User: The target is a 4,5-dioxygenase from Pseudomonadota, possibly just one domain of it: MLTDSNIADNTEAISDNAKARAQPDFPVSANQYPVNEFDNYHAHLYYDADSVAFAARLREQIAEKFDLSVGRLHEKNVGPHPMWSCQITFTGNDFDRFMPWLDQNRNGMTVLVHGVTDNALKDHTEHVYWLGEAAELDTSIFR

The starting minibinder is: SLRERIKKVHLKLFDVEEEELDRLLDEYGLTEEGAKSIAVKLSKRQQNSYVEAFFKQIERVFAQ

Co-folded model of the target and the binder:
């Protein structure tokens, strides 16, 4: 029987995208999702004028599927964010189900995920995880 | 000016147009309490998390 499993193997396209990604913001040696260390999290969907329609649909999927608090779909830069963004609020209880789904469904869009603690500066410097290409945050607002 | 320094903090941290912010400042006053009240209002409407950062920055504006 010549059942061929190579149909599911699409390494060429994945390999090119993986090399283009900014790996230093993820533990590249682990090749895993971030560790669930915090009780509270924010995710920030990052987009621009070309991708805001997709971000809007993803935002609606998140609200419907996970019962999570979704923020305003900003069409300007706010706070520390260098792009337009939308905040999603979730907890450590949501993390294990939400994070893999978000990574799978973001369609290559950058997502900042960070822990929410009593130290906002650390939350935006030390407690950060990047899905996709990392961006540079303006952390001066927390100093 | 004080007004311009206050507006810079609001415009950085929240999704608000300058015209609307001017109307809010006219309503709430050019005081630390008024500026903070506007920030709380905008934060709730937008469901964002920058009220504490705003308070820190605006307190510096009024400490000058």
């Amino acid at each position: 029987m010549l059942t061929d499993s190579n149909i599911a193997d699409n390494t060429e396209a994945i390999s090119d995208n993986a090399k283009a990604r900014a790996q230093p913001d993820f533990p590249v040696s682990a090749n895993q999702y971030p560790v669930n260390e915090f009780d509270n999290y924010h995710a920030h969907l990052y987009y621009d004028a070309d991708s805001v329609a997709f971000a809007a649909r993803l935002r609606e999927q998140i609200a419907e599927k996970f019962d999570l608090s979704v923020g305003r779909l900003h069409e300007k830069n706010v706070g520390p964010h260098p792009m337009w963004s939308c905040q999603i609020t979730f907890t450590g209880n949501d993390f294990d189900r939400f994070m893999p789904w978000l990574d799978q469904n973001r369609n290559g869009m950058t997502v900042l995920v960070h822990g929410v603690t009593d130290n906002a500066l650390k939350d935006h410097t030390e407690h950060v995880y990047w899905l996709g290409e990392a961006a540079e945050l303006d952390t001066s607002i927390f100093r | 000016s004080l007004r311009e320094r206050i507006k810079k903090v609001h415009l950085k941290l929240f999704d608000v147009e300058e015209e609307e912010l001017d109307r809010l400042l006219d309503e709430y006053g050019l005081t630390e309490e008024g500026a903070k009240s506007i920030a709380v209002k905008l934060s709730k409407r937008q469901q964002n998390s920058y009220v504490e950062a705003f308070f820190k920055q605006i307190e510096r504006v009024f400490a000058q």

Reply: All structures and binding outcomes here are computed predictions, not measurements.

User: What happens with alanine in place of the binder's Leu13 and isoleucine in place of Gln47?

Reply: Leu13 packs against the target's Ile141, and loop residue Gln47 hydrogen-bonds to its Ser69. The calculation strongly disfavors this candidate, so the starting design remains the incumbent. No reliable binding pose emerges, perhaps because alanine offers less hydrophobic surface and isoleucine's side chain cannot hydrogen-bond.

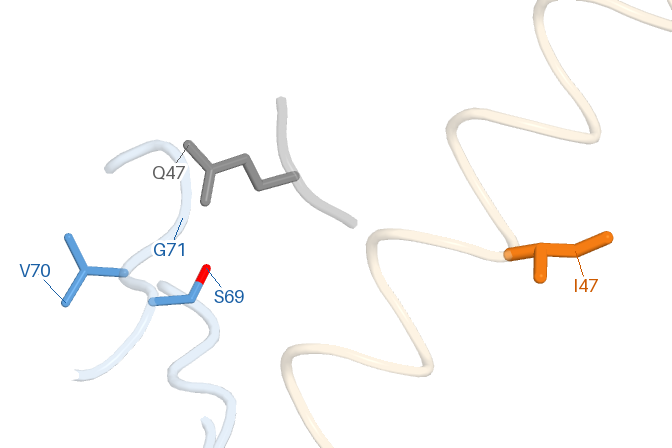
Isoleucine in place of Gln47, overlaid on the earlier pose near Ser69 and Gly71, with the old side chain gray, the new one orange and target residues blue. Throughout, dashed lines are the polar contacts of just the one model drawn; the description keeps to bonds found in a majority of the models.

User: What about glutamate in place of Lys12 and isoleucine in place of Leu13?

Reply: Both first-helix residues rest on the target's Ile141; Lys12 also hydrogen-bonds to its Gly79 backbone and forms a salt bridge with Asp138. The calculation is indifferent, and the incumbent stays. Glu12 sits near the like-charged Asp138, but both new residues bond backbone to backbone with Gly79, and binder Tyr50 gains a hydrogen bond to target His124. These may offset the lost salt bridge.

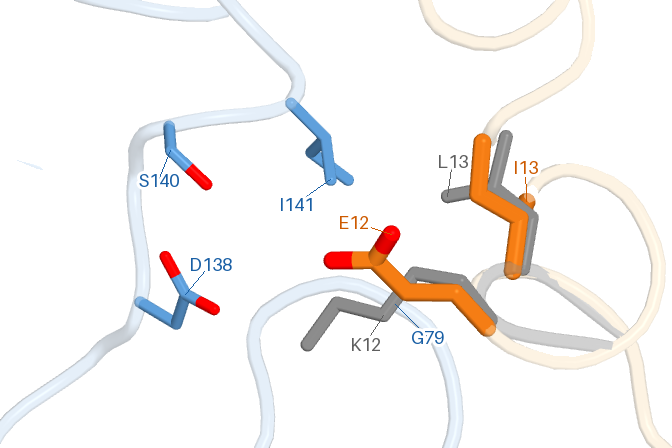
Glutamate in place of Lys12 and isoleucine in place of Leu13, with target Gly79, Asp138 and Ile141.

User: And asparagine in place of Lys12, with leucine in place of Asp15?

Reply: Lys12 engages the target's Gly79, Asp138 and Ile141. Loop residue Asp15 lies against target Arg72, His74 and Lys76, salt-bridging the arginine and hydrogen-bonding the histidine. The pair is expected to hurt badly, leaving no dependable pose. Leucine probably suits that basic patch poorly, though Asn12 may share the blame.

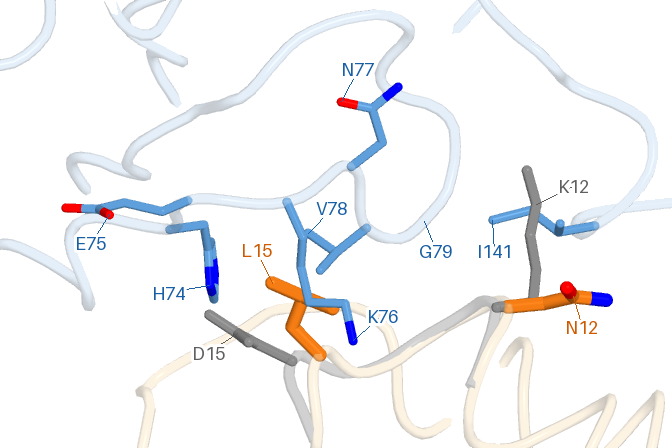
Leucine in place of Asp15 and asparagine in place of Lys12, overlaid on the earlier pose near target His74, Lys76 and Gly79.

User: How about glycine in place of Asn48 and valine in place of Gln57?

Reply: Asn48 only grazes the target's Gln87, while Gln57, in the fourth helix, hydrogen-bonds to its Ile141 backbone. Little change is expected, and the incumbent stands. Val57 merely brushes Ile141 and binder Ser49 loses its bond to Gln87, but binder Gln47 now bonds to target Gln87 and Thr89, possibly compensating.

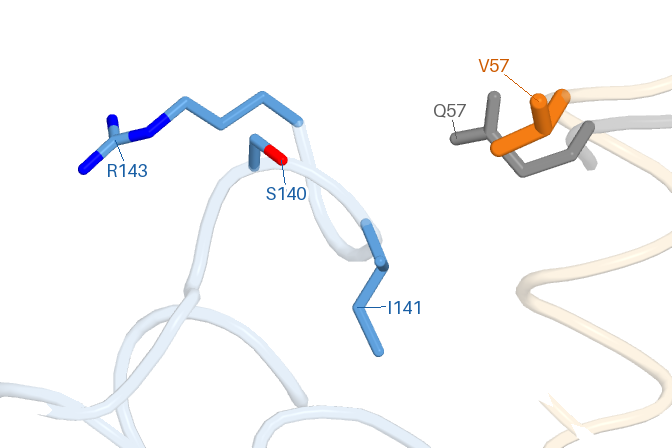
Valine in place of Gln57, with target Ser140, Ile141 and Arg143.

User: What of aspartate in place of Glu17 and phenylalanine in place of Ala53?

Reply: Glu17 skims the target's Lys76; Ala53, in the fourth helix, packs on its Phe142. This candidate is heavily disfavored by the calculation. Asp17 makes no lasting contact. Phe53 reaches target Ala120, Ile141 and Phe142, yet binder Lys56 and Gln57 lose their bonds to the target backbone. The ring may wedge the helix away.

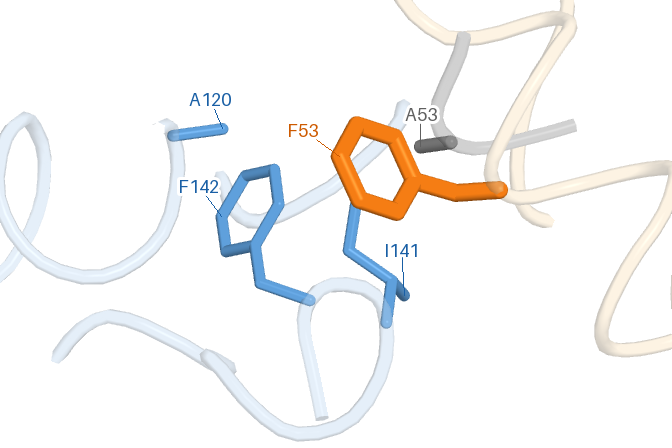
Phenylalanine in place of Ala53, with target Ala120, Ile141 and Phe142.

User: Suppose we take threonine in place of Lys12 and phenylalanine in place of Leu13?

Reply: The originals share the target's Ile141, with Lys12 also holding Gly79 and Asp138. These edits are expected to hurt greatly. Thr12 keeps only the backbone bond to Gly79, Phe13 still meets Ile141, and binder Lys56 releases target Phe142. Since the Glu12 candidate tolerates losing the salt bridge, side-chain shape may matter more here.

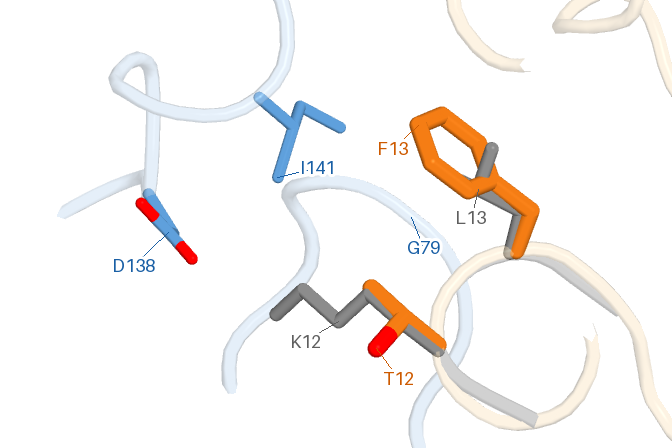
Threonine in place of Lys12 and phenylalanine in place of Leu13, with target Gly79, Asp138 and Ile141.

User: What about histidine in place of Ser49 and aspartate in place of Lys56?

Reply: Loop residue Ser49 hydrogen-bonds to the target's Gln87. Lys56 bonds to its Phe142 backbone and leans on Arg143. The calculation strongly disfavors the pair. His49 settles against target His42, but Asp56 loses contact, and binder Gln46 and Gln57 shed interactions too. Aspartate is short and cannot donate lysine's hydrogen bond, which may loosen the helix.

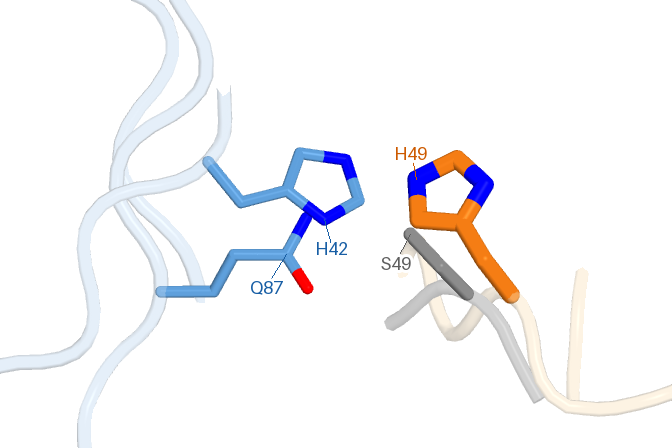
Histidine in place of Ser49, with target His42 and Gln87.

User: And phenylalanine in place of Tyr50, with arginine in place of Ala53?

Reply: Loop residue Tyr50 nestles against the target's Gly79, Pro80 and Phe142 and hydrogen-bonds to His81; Ala53 also touches Phe142. Together the edits are expected to hurt severely, and the pose becomes uncertain. Losing the hydroxyl, crowding the helix with arginine, or both could be responsible.

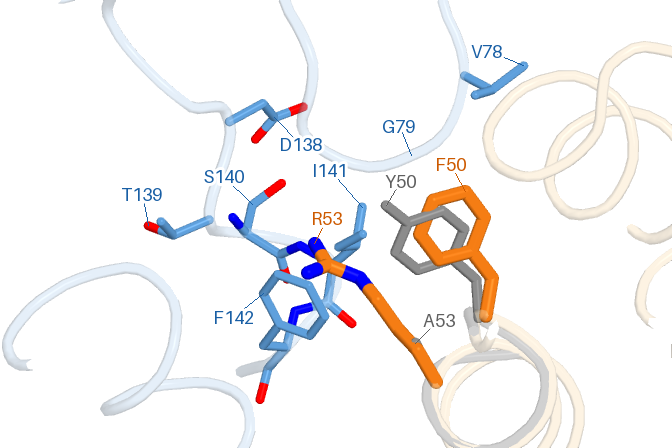
Phenylalanine in place of Tyr50 and arginine in place of Ala53, overlaid on the earlier pose near target Gly79, Ile141 and Phe142.

User: How does tyrosine in place of Lys12 fare with leucine in place of Arg60?

Reply: Lys12 spans the target's Gly79, Asp138 and Ile141, and Arg60, in the fourth helix, hydrogen-bonds to its Arg143 backbone. The candidate is sharply disfavored by the calculation, with no trustworthy pose. Leucine cannot supply that side-chain bond, and tyrosine may fit poorly where lysine bends.

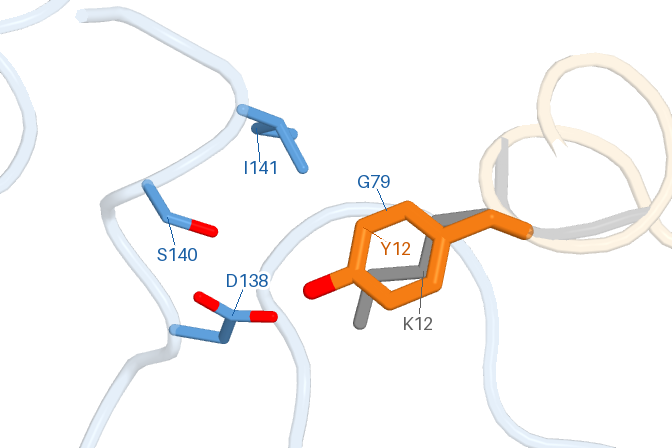
Tyrosine in place of Lys12, overlaid on the earlier pose near target Gly79, Asp138 and Ile141.

User: What about serine in place of Lys12 and isoleucine in place of Val51?

Reply: Lys12 has the same target partners, whereas Val51, in the fourth helix, has no consistent one. This is expected to hurt considerably. The pose is unresolved, so contacts give no explanation; serine may be too short to reach Ile141, or isoleucine may disturb the binder's own packing.

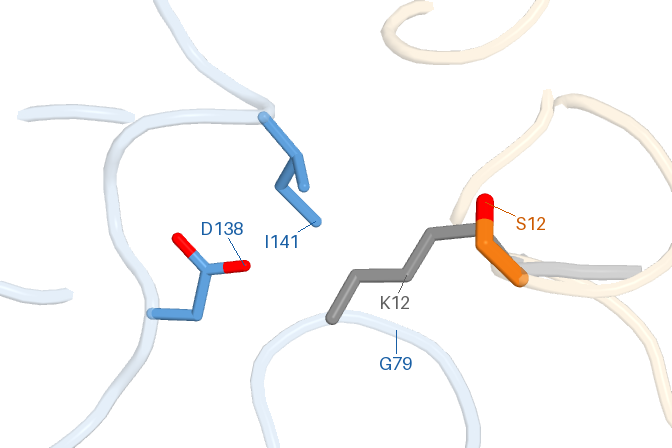
Serine in place of Lys12, with target Gly79, Asp138 and Ile141.

User: And glutamine in place of Asp15, with histidine in place of Tyr50?

Reply: Asp15 grips the target's Arg72, His74 and Lys76, while Tyr50 meets its Gly79, Pro80, His81 and Phe142. The calculation strongly disfavors this candidate and finds no convincing pose. Glutamine lacks the charge and histidine the reach, so two anchors plausibly weaken at once.

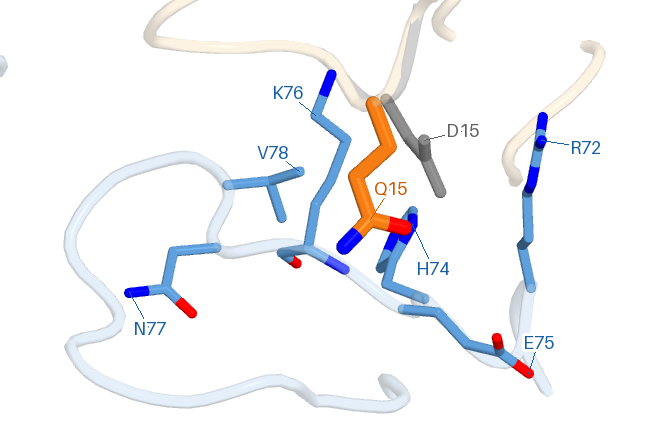
Glutamine in place of Asp15, overlaid on the earlier pose near target Arg72, His74 and Lys76.

User: What happens with aspartate in place of Gln47 and lysine in place of Arg60?

Reply: Gln47 hydrogen-bonds to the target's Ser69, and Arg60 to its Arg143 backbone. The candidate is favored by the calculation and becomes the incumbent, carrying both edits forward. Lys60 preserves the bond, Asp47 only brushes target Ser69 and Gln87, and binder Gln57 now packs on target Ile141. The helix may sit more snugly, but neither edit can be credited alone.

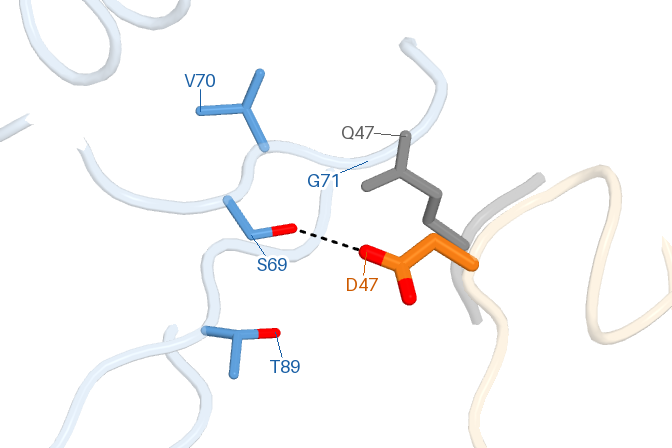
Aspartate in place of Gln47, with target Ser69, Gly71 and Thr89.

User: How about alanine in place of Leu11 and tryptophan in place of Tyr50?

Reply: Leu11, in the first helix, grazes the target's Lys76. Tyr50 packs on its Gly79, Pro80 and Phe142 and bonds to His81. The edits are expected to hurt badly. Ala11 remains peripheral, while Trp50 keeps Gly79 and Pro80 but loses His81 and Phe142. Binder Lys12, Val16 and Gln46 also lose contacts, suggesting that the larger ring or the trimmed leucine shifts the fit.

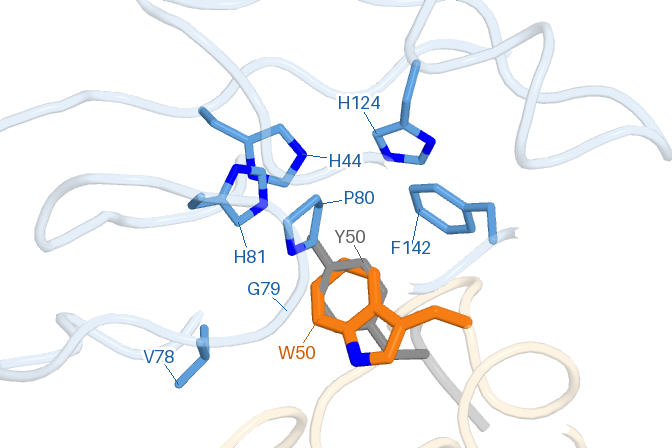
Tryptophan in place of Tyr50, with target Gly79, Pro80, His81 and Phe142.

User: And leucine in place of Gln46, with glutamine in place of Asp47?

Reply: Gln46, in the third helix, packs on the target's Arg72; Asp47 lightly touches its Ser69 and Gln87. The calculation heavily disfavors this pair. The new residues keep those same contacts, so the interface offers no clear explanation.

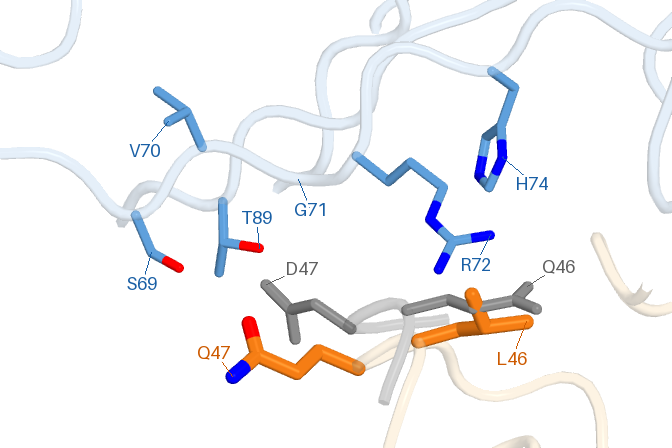
Glutamine in place of Asp47 and leucine in place of Gln46, with target Ser69, Arg72 and His74.

User: What of tryptophan in place of Ala53 and valine in place of Gln57?

Reply: Ala53 rests on the target's Phe142, and Gln57 both bonds to and packs on its Ile141. This candidate is expected to hurt greatly and has no reliable pose. Val57 is tolerated in an earlier combination, so suspicion falls on tryptophan's bulk.

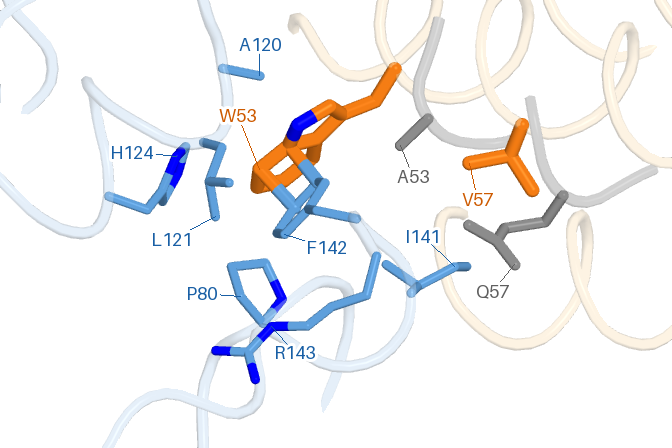
Tryptophan in place of Ala53 and valine in place of Gln57, with target Ala120, Ile141 and Phe142.

User: What about glutamate in place of Arg45 and glutamate in place of Ser49?

Reply: Arg45, in the third helix, sits near the target's like-charged Arg72. In the incumbent, Ser49 just skims target His42 and Gln87. The calculation favors this candidate, making it the incumbent. Glu45 has no steady contact, while Glu49 packs against and hydrogen-bonds to His42. Binder Tyr50 adds a bond to target His124, and Ala53 reaches target Ile141. Relieved repulsion and the new bonds may both contribute.

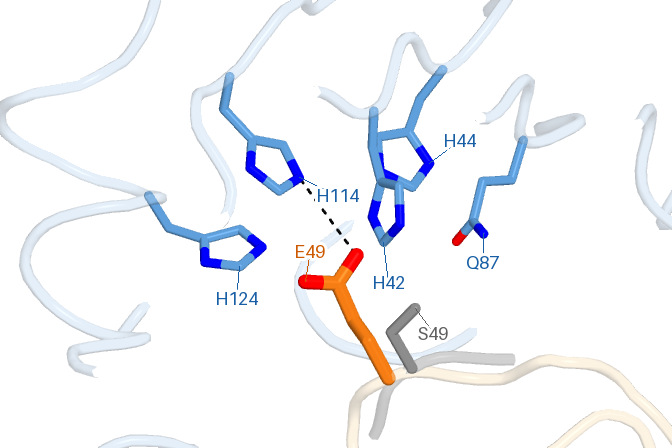
Glutamate in place of Ser49, with target His42, His44, Gln87 and His124.

User: Which design is best overall?

Reply: This incumbent, carrying Glu45, Asp47, Glu49 and Lys60. It is strongly favored over the start, with a confidently predicted interface: SLRERIKKVHLKLFDVEEEELDRLLDEYGLTEEGAKSIAVKLSKEQDNEYVEAFFKQIEKVFAQ

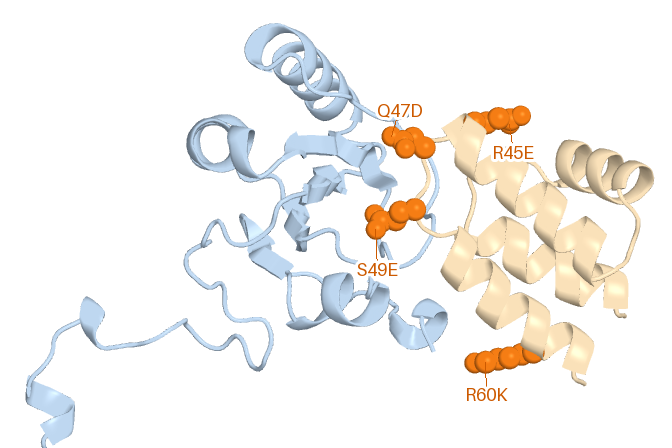
The final complex, with the target pale blue, the binder pale orange and the changed side chains as orange spheres.

User: What does this target want from a binder?

Reply: The edits come in pairs, so lessons about single positions are inferences. The predictions favor aspartate at binder position 15, against the target's basic Arg72 and Lys76 and its His74. They favor tyrosine at 50, whose ring packs on target Pro80 and Phe142 while its hydroxyl can reach the histidines at 81 and 124. Lys12 and Leu13 cover target Gly79 and Ile141, although glutamate and isoleucine together do about as well.

Along the fourth helix, they favor a small residue at 53 and long hydrogen-bond donors at 56 and 60, facing the backbone of target Phe142 and Arg143; Gln57 contributes but appears more replaceable. They also favor acidic residues at 45, 47 and 49, with Glu49 reaching target His42.

The edits to avoid, on these predictions, are bulk at 53, removing the charge at 15, replacing Tyr50 even with another aromatic, short polar residues or tyrosine at 12, and side chains at 56 or 60 that cannot donate a hydrogen bond.